The target was the small ribosomal subunit protein bS6 from Syntrophus, a component of the bacterial ribosome. The site was a face of its β-sheet and the adjoining loops, where nonpolar and aromatic side chains lay among charged ones.

Target sequence: MRRYETVVIAQANLPEDDLTGLIDRYSSIITDRKGAVVKVDRWGVRKLAYDIKKQTRGTYVLYDFAATSDAVAEMERNLKIDDNVLKFMTIMTDPDTTPEKIMKEIEALVKKDEVVEKAEASAEPTSETSGSAPSAEAGESAGSSASPATAEEK

Starting design, a 68-residue minibinder with two helices: NDEDEDEDDEEDLIIARKLLRIFYKRLKYLYREFKKSDDADDIEDVRRQLRKLVETAREWIGILFPPQ

Backbone model:
């Protein structure tokens, strides 16, 4: 199983529901073929330096996933014929990945989101014990950013 | 007005950095393959993939930034 990142530029004028449906469609092509989607990241709408399919703007979406080459071929076949897709590229980033590596990455992403939600929902007990530790570890590197002596940070 | 323009430039640079990270991962892989390549067919395959990566990078960076 290989790791890939696919960047899609979709039409900027897609309603949110249609963009979500497009994202879900291509994620399903991967998962239906025993792949795993590590993350889907919406980079947002940007002005294009030149027109693509007569469009001056586009919505960037990143798919970071593990799949077989057959699943990627099917995904790209569908992207090529999709009128809502202006452009796409797929880059193989790791030729040899394992289910264990993928599960560790997904768990790390879920833990990061869970910590944020836990901090808000029942945070004060946990943030008192562990929430302060990251700032202590980062305090040494953050010192250089305090270069403006006249800053009103206080 | 000027603040909005600065934020737009910053977003473009963030996207460019994300694209460069992807291209860097691929380049790192191709370098390893090149070091492992023993015969002319393998070396030609790496050369072909590298040429494609360069074309892809030029194209996708060019979509973000107008030619000047």
């Amino acid at each position: 199983m290989r790791r890939y990142e696919t960047v899609v530029i979709a039409q900027a004028n897609l309603p949110e529901d249609d963009l979500t449906g497009l994202i879900d469609r291509y994620s399903s092509i991967i998962t239906d073929r025993k792949g795993a989607v590590v993350k889907v990241d919406r980079w947002g709408v940007r002005k294009l330096a030149y027109d693509i399919k007569k469009q001056t703007r586009g919505t960037y979406v990143l798919y970071d996933f593990a799949a077989t080459s057959d699943a990627v071929a099917e995904m790209e076949r569908n992207l090529k014929i999709d009128d809502n897709v202006l452009k796409f590229m797929t880059i193989m980033t790791d030729p040899d990945t394992t289910p264990e590596k993928i599960m560790k990455e997904i768990e790390a992403l879920v833990k990061k989101d869970e910590v944020v939600e836990k901090a808000e929902a029942s945070a004060e007990p946990t943030s008192e014990t562990s929430g302060s530790a990251p700032s202590a570890e980062a305090g040494e590197s953050a010192g250089s950013s305090a270069s403006p002596a006249t800053a009103e940070e206080k | 007005n000027d603040e909005d323009e600065d934020e737009d430039d910053e977003e473009d640079l963030i996207i460019a950095r994300k694209l460069l990270r992807i291209f860097y991962k691929r380049l790192k892989y191709l370098y390893r393959e090149f070091k492992k390549s023993d015969d002319a067919d393998d070396i030609e395959d790496v050369r072909r993939q590298l040429r494609k990566l360069v074309e892809t990078a030029r194209e996708w960076i060019g979509i973000l930034f107008p030619p000047q």

All structures and all shifts in binding described here came from computation, not experiment. Each design was built from, and compared with, the best one so far, called the reference.

## Design 1: D2N+I15T+L20M

D2N+I15T+L20M gave a predicted gain in binding over the starting design. All three changes were in helix 1, but only position 15 had steady contact with the target. Ile15 had rested against the target's Trp43 and Arg46, whereas the smaller, more polar Thr15 lay against Trp43 and Tyr60. The binder's Leu19 also picked up the target's Val7, and its Leu64 reached Arg46. The helices may have settled more favorably on the sheet, though no single change could be credited. This became the reference.

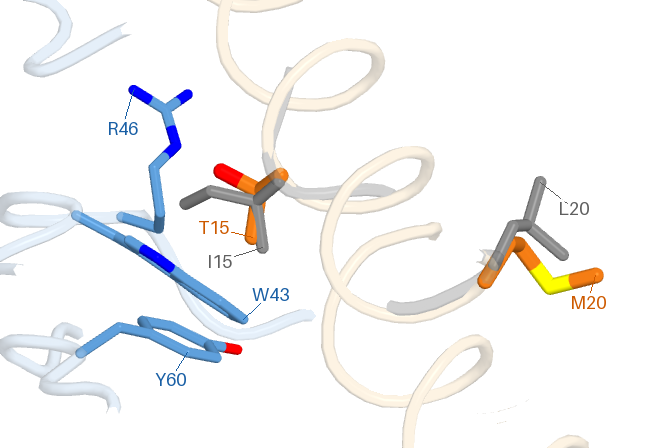
I15T and L20M near the target's Trp43, Arg46 and Tyr60, with old side chains in gray, new ones in orange and target residues in blue. Each close-up shows one of several predicted models, with close polar atoms joined by dashes; only those that persist from model to model count as bonds in the text.

## Design 2: L64W+F65M

A large predicted loss followed from L64W+F65M. Leu64, at the end of helix 2, had sat against the target's Arg46 and Tyr60, but Trp64 only grazed Ala49. Position 65, in the following loop, brushed Ala49 as either residue. The binder's Asp8 and Asp12 also lost their salt bridges to Arg46, so the bulky indole may have disturbed this end of the interface.

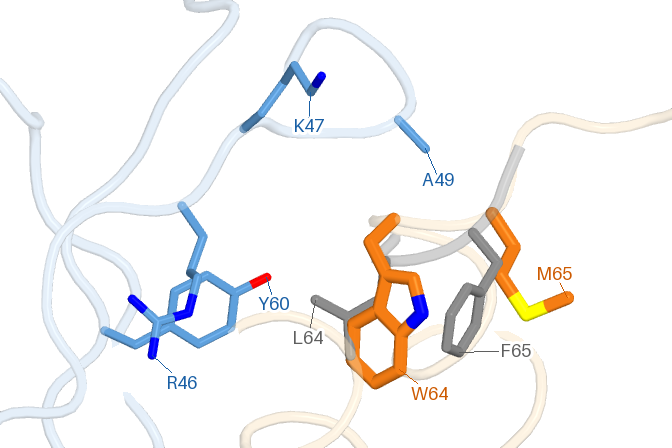
L64W and F65M with the target's Arg46, Lys47, Ala49 and Tyr60.

## Design 3: I22T+W60Y

I22T+W60Y was predicted to weaken binding. In helix 1, Thr22 stayed against the target's Glu5 and Ile91 and hydrogen-bonded to Glu5, but lost the contact Ile22 had made with Trp43. In helix 2, Trp60 had spanned the target's Val7, Ile9, Tyr60, Lys87, Phe88 and Met89. The replacement tyrosine hydrogen-bonded to the backbone of Phe88 and Met89 but no longer reached Val7 or the target's own Tyr60. The new polar bonds apparently did not repay the lost nonpolar packing.

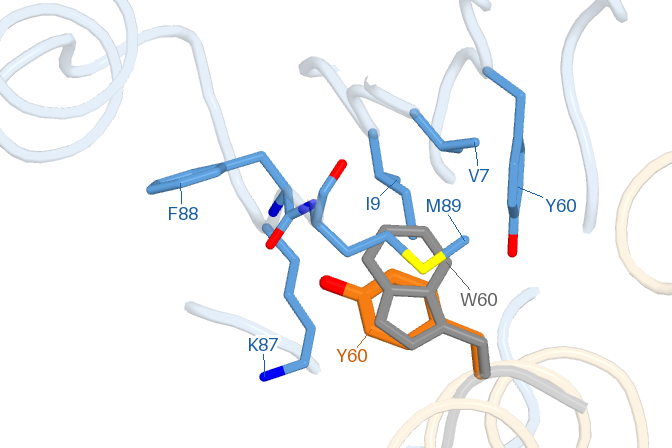
W60Y among the target's Val7, Ile9, Tyr60, Lys87, Phe88 and Met89.

## Design 4: E3L+R26D+I63F

E3L+R26D+I63F was expected to reduce affinity sharply. Position 3 stayed clear of the target. In helix 1, Asp26 still touched the target's Ile91 and Met92 but lacked the hydrogen bond that the longer Arg26 had made to the Met92 backbone.

In helix 2, Ile63 had nestled among the target's Ile9, Leu48, Tyr50, Ile52 and Lys87, with a backbone hydrogen bond to Ala49. Phe63 gave up that bond and Ile52 while reaching Tyr60. The whole binder shifted, gaining some contacts through Thr15 and Phe23 but losing the Asp8 and Asp12 salt bridges to Arg46. Either the shorter side chain at 26 or the larger one at 63 could have been responsible.

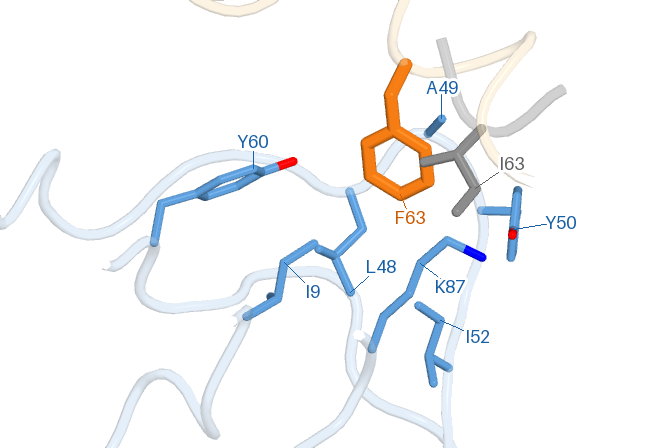
I63F with the target's Ile9, Leu48, Ala49, Tyr50, Ile52, Tyr60 and Lys87.

## Design 5: I22Y

On its own, I22Y produced a large predicted loss. The binder's Ile22 had fitted between the target's Glu5, Trp43 and Ile91, and with tyrosine there the complex could not be modelled with confidence. No new contacts could be read, but a long, rigid ring probably did not suit a space that held a compact branched chain.

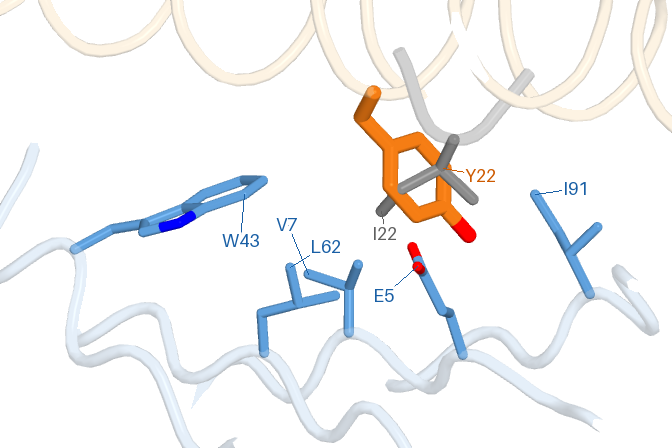
I22Y near the target's Glu5, Val7, Trp43, Leu62 and Ile91.

## Design 6: I14M+K18R+L64F

Binding was predicted to weaken greatly with I14M+K18R+L64F. Position 14 made no lasting contact, and Arg18 lay on the target's Trp43 as Lys18 had. The clearer difference was in helix 2, where Phe64 lost the leucine's contacts with Arg46 and Tyr60. Its neighbor Ile63 also let go of the target's Leu48 and the Ala49 backbone. Together with design 2, this suggested that aromatics fitted poorly at 64, although neither design tested that alone.

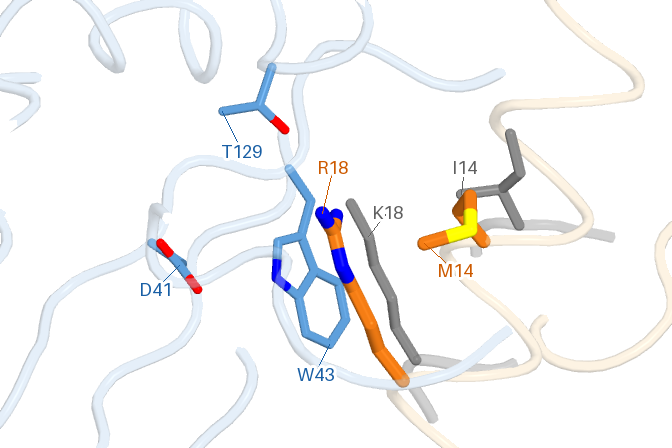
K18R and I14M with the target's Asp41, Trp43 and Thr129.

## Design 7: F23E

F23E was expected to reduce affinity severely. Phe23, in helix 1, had covered the target's Met89, and the glutamate version had no reliable binding pose. Methionine offers an aromatic ring a good nonpolar surface but cannot compensate a buried carboxylate, which likely explained the result.

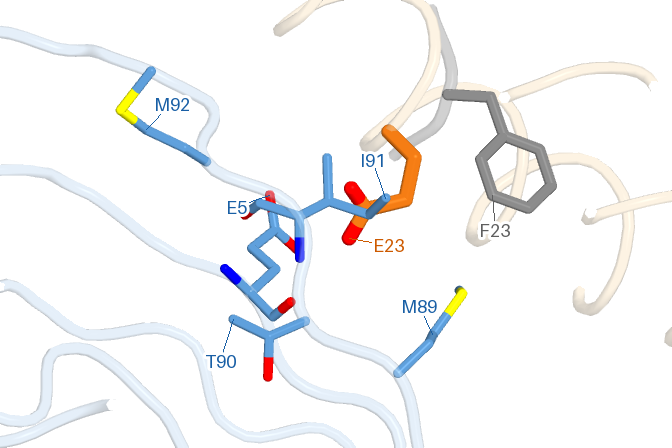
F23E, overlaid on the earlier pose, with the target's Met89, Thr90, Ile91 and Met92.

## Design 8: W60A

The single change W60A brought a large predicted loss. It removed the indole that had stretched from the target's Val7, Ile9 and Tyr60 across to Lys87, Phe88 and Met89, and the binder's placement became uncertain. A methyl group could cover little of that surface, so Trp60 appeared to be a main anchor.

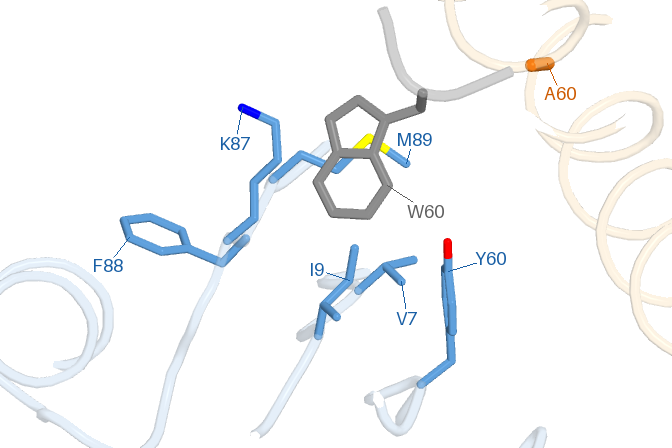
W60A, overlaid on the earlier pose, with the target's Val7, Ile9, Tyr60, Lys87, Phe88 and Met89.

## Design 9: N2S+K18Y

N2S+K18Y was predicted to weaken binding substantially, and no trustworthy pose emerged. The binder's Asn2 had made no steady contact, while Lys18 had lain along the target's Trp43. That made position 18 the likelier cause, with tyrosine lacking both the flexibility and the charge of lysine.

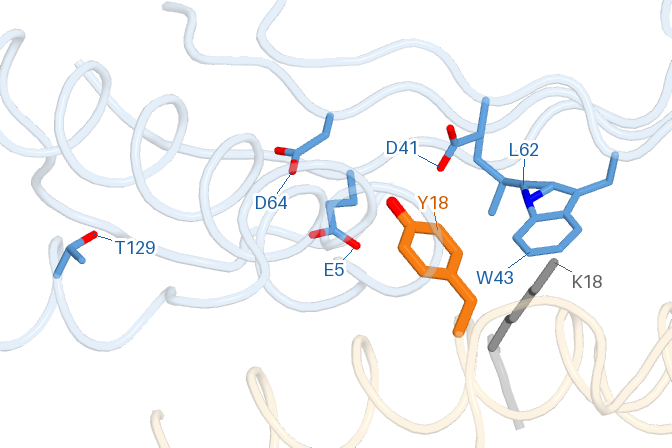
K18Y near the target's Glu5, Asp41, Trp43, Leu62 and Asp64.

## Design 10: K18V

K18V alone led to a large predicted loss. Again the complex could not be placed reliably, and this time position 18 was isolated. Lysine can lay its long chain over Trp43 while keeping its charge near the target's Asp41, its salt-bridge partner in the starting design. Valine offers neither that reach nor that charge, and it is also less favorable in a helix.

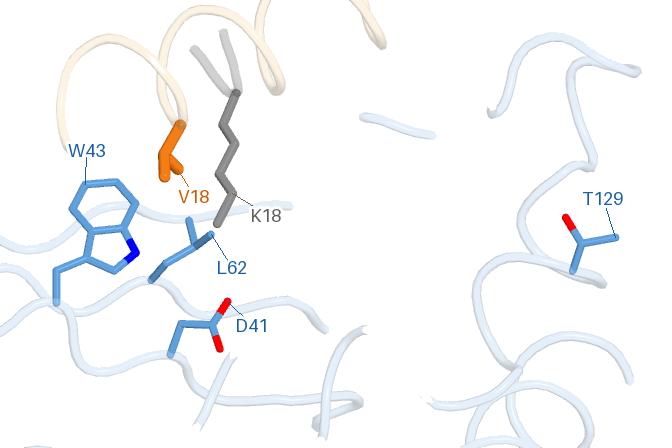
K18V with the target's Asp41, Trp43, Leu62 and Thr129.

## Design 11: L19R

With L19R, affinity was expected to fall steeply. Leu19, in helix 1, had pressed against the target's Val7 and Trp43, and the arginine version yielded no dependable pose. As with F23E, the probable cost was forcing a charge onto a nonpolar part of the sheet.

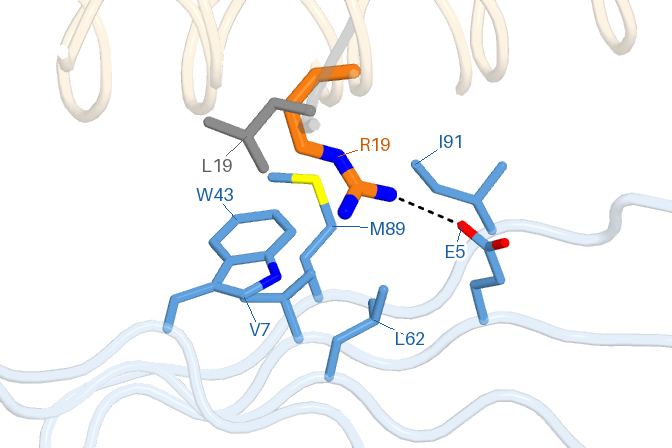
L19R among the target's Glu5, Val7, Trp43, Leu62, Met89 and Ile91.

## Design 12: D12N

D12N was predicted to strengthen binding. Asp12, in helix 1, had formed a salt bridge with the target's Arg46, whereas Asn12 hydrogen-bonded to the backbone of Lys47. The binder's Thr15 gained a hydrogen bond to Arg46, while Asp8 and Leu64 lost their contacts with it.

An amide can donate a hydrogen bond as well as accept one, which an aspartate carboxylate cannot. The rearranged bonds seemed to be worth more than the salt bridges they replaced. This design became the reference, carrying D12N along with the changes from design 1.

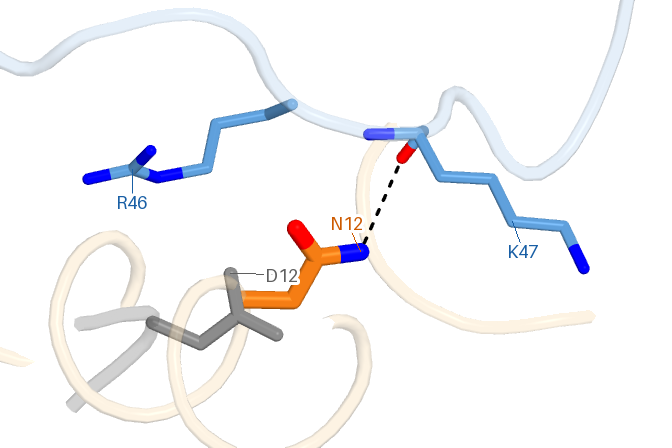
D12N beside the target's Arg46 and Lys47.

## Design 13: I63K+P66N

I63K+P66N resulted in a large predicted loss. Lys63 touched only the target's Tyr50, giving up Ile9, Leu48, Ile52, Lys87 and the backbone bond to Ala49. In the binder's terminal loop, Pro66 had only skimmed Ala49, and Asn66 made no steady contact. Most of the lost packing belonged to position 63, where a positive charge was probably ill suited to a greasy pocket bordered by Lys87.

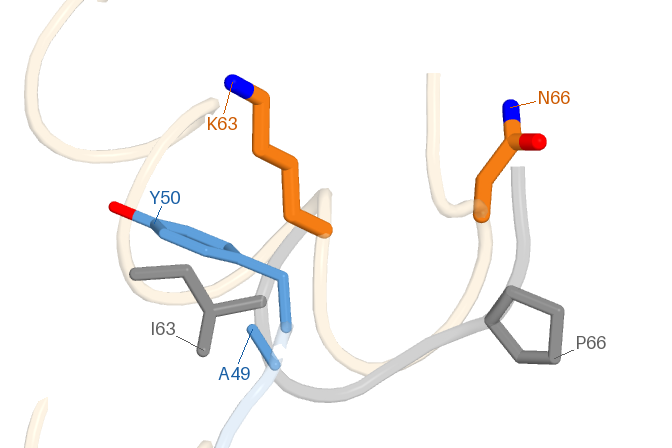
I63K and P66N with the target's Ala49 and Tyr50.

## Design 14: F34Y

F34Y left predicted binding essentially unchanged. Neither ring at this helix 1 position made lasting contact with the target, so the added hydroxyl had no evident partner there. The change was not carried forward.

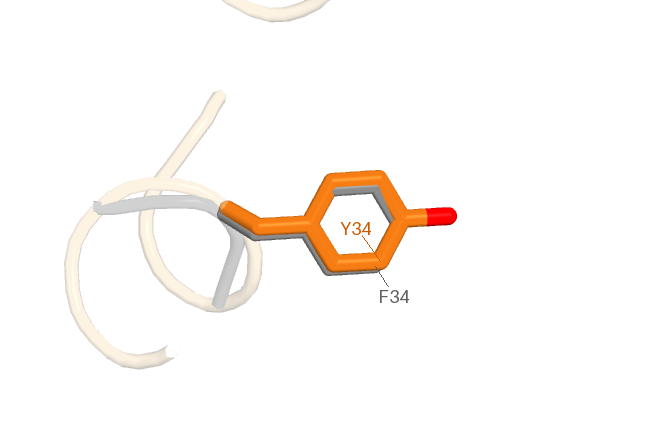
F34Y, with no target residue close enough to be drawn.

## Design 15: E11W+T15D+I63V

E11W+T15D+I63V was predicted to weaken binding markedly, and its pose was unreliable. In the reference, the binder's Glu11 held the target's Arg46 through a salt bridge and a backbone hydrogen bond, and Thr15 hydrogen-bonded to Arg46 while touching Trp43 and Tyr60. Tryptophan removed the charge at 11, aspartate put one beside those aromatic rings, and valine shortened the side chain in the pocket at 63. Any of these could have contributed.

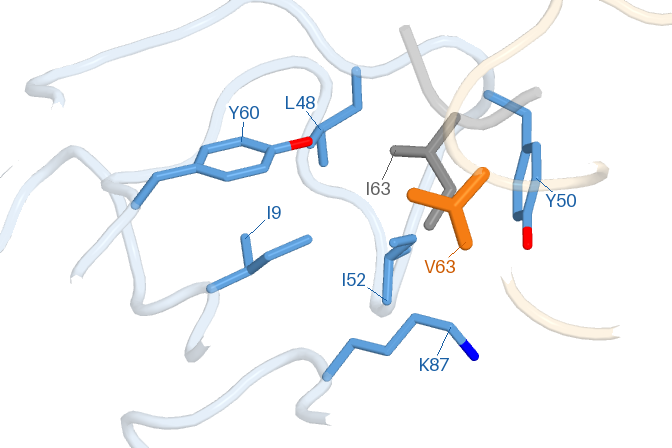
I63V with the target's Ile9, Leu48, Tyr50, Ile52, Tyr60 and Lys87.

## Design 16: I22F

A large predicted loss came with I22F. Phe22 kept the target's Glu5 and Ile91 and reached Val7, Leu62 and Met89, but left Trp43. The binder's Thr15 and Lys25 gained some packing, yet Arg26 lost its packing against Met92 and Ile63 slipped off Ile9. The ring may have found room only by displacing other parts of the interface. Since tyrosine had also fared badly here, size and shape seemed to matter more than the hydroxyl.

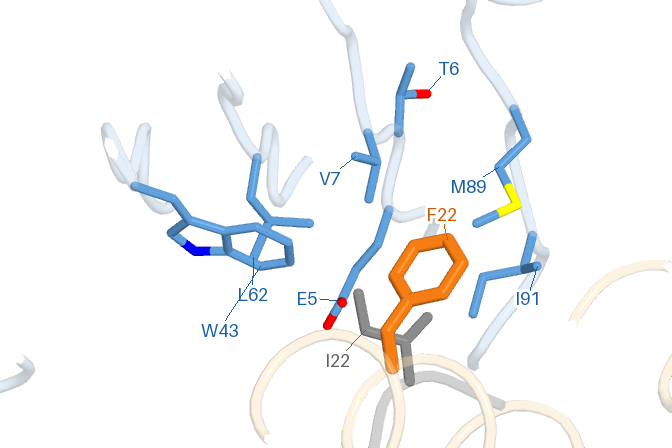
I22F among the target's Glu5, Val7, Trp43, Leu62, Met89 and Ile91.

## Design 17: D9L+R17M

D9L+R17M was expected to enhance affinity. Neither helix 1 position touched the target steadily before or after, so the contacts did not explain the gain. Leucine favors a helix more than aspartate does, and better helix stability was one possibility. Both changes were kept.

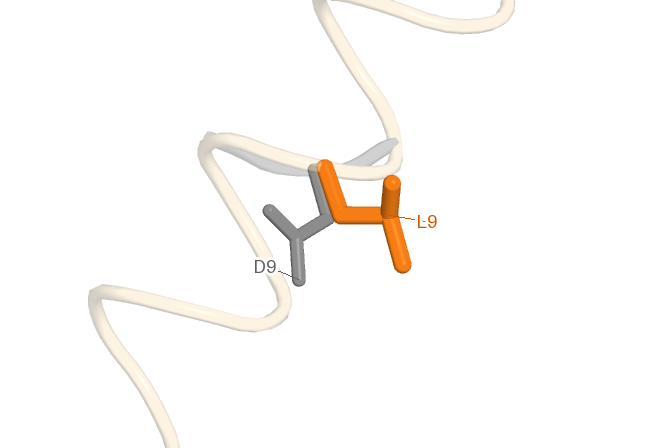
D9L, with no target residue close enough to be drawn.

## What the predictions favored

Design 17 was the best overall, carrying D2N+D9L+D12N+I15T+R17M+L20M. It showed a large predicted gain over the start, and its interface was modelled with confidence.

Final sequence: NNEDEDEDLEENLITAMKLMRIFYKRLKYLYREFKKSDDADDIEDVRRQLRKLVETAREWIGILFPPQ

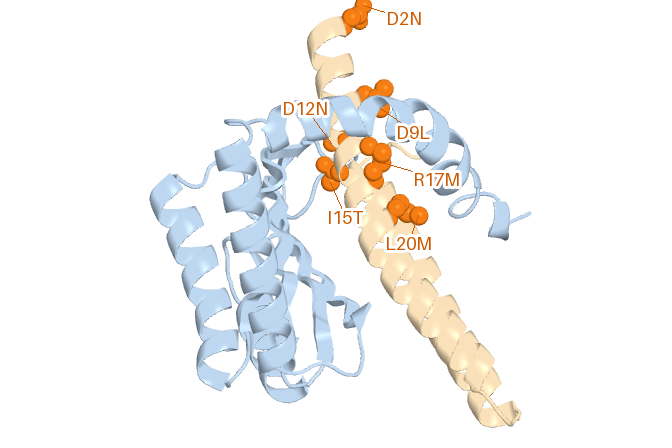
The final complex, with the target in pale blue, the binder in pale orange and side chains that differ from the start as orange spheres.

The predictions favored a closely fitted nonpolar core on the binder: a broad tryptophan at 60 across the target's sheet, leucine at 19 on Val7 and Trp43, an aromatic at 23 on Met89, and a compact isoleucine at 22 against Ile91. Lysine was preferred at 18, over Trp43. Ile63 in the pocket by Leu48 and Tyr50, and Leu64 against Tyr60, also looked worth keeping, though both were only changed in combination.

Around that core, the favored design used well-placed polar groups. Asn12 bonded to the target's Lys47 backbone, Glu11 and Thr15 held Arg46, and Arg26 reached the Met92 backbone. The binder's Asp8, Lys25 and Glu59 paired with the target's Arg57, Glu5 and Lys87, respectively.

The predictions argued against charges at binder positions 19 and 23, aromatic rings at 22, a small residue at 60 and valine at 18. Less certainly, they also disfavored tyrosine at 18, a charge at 63 and added bulk at 63 or 64.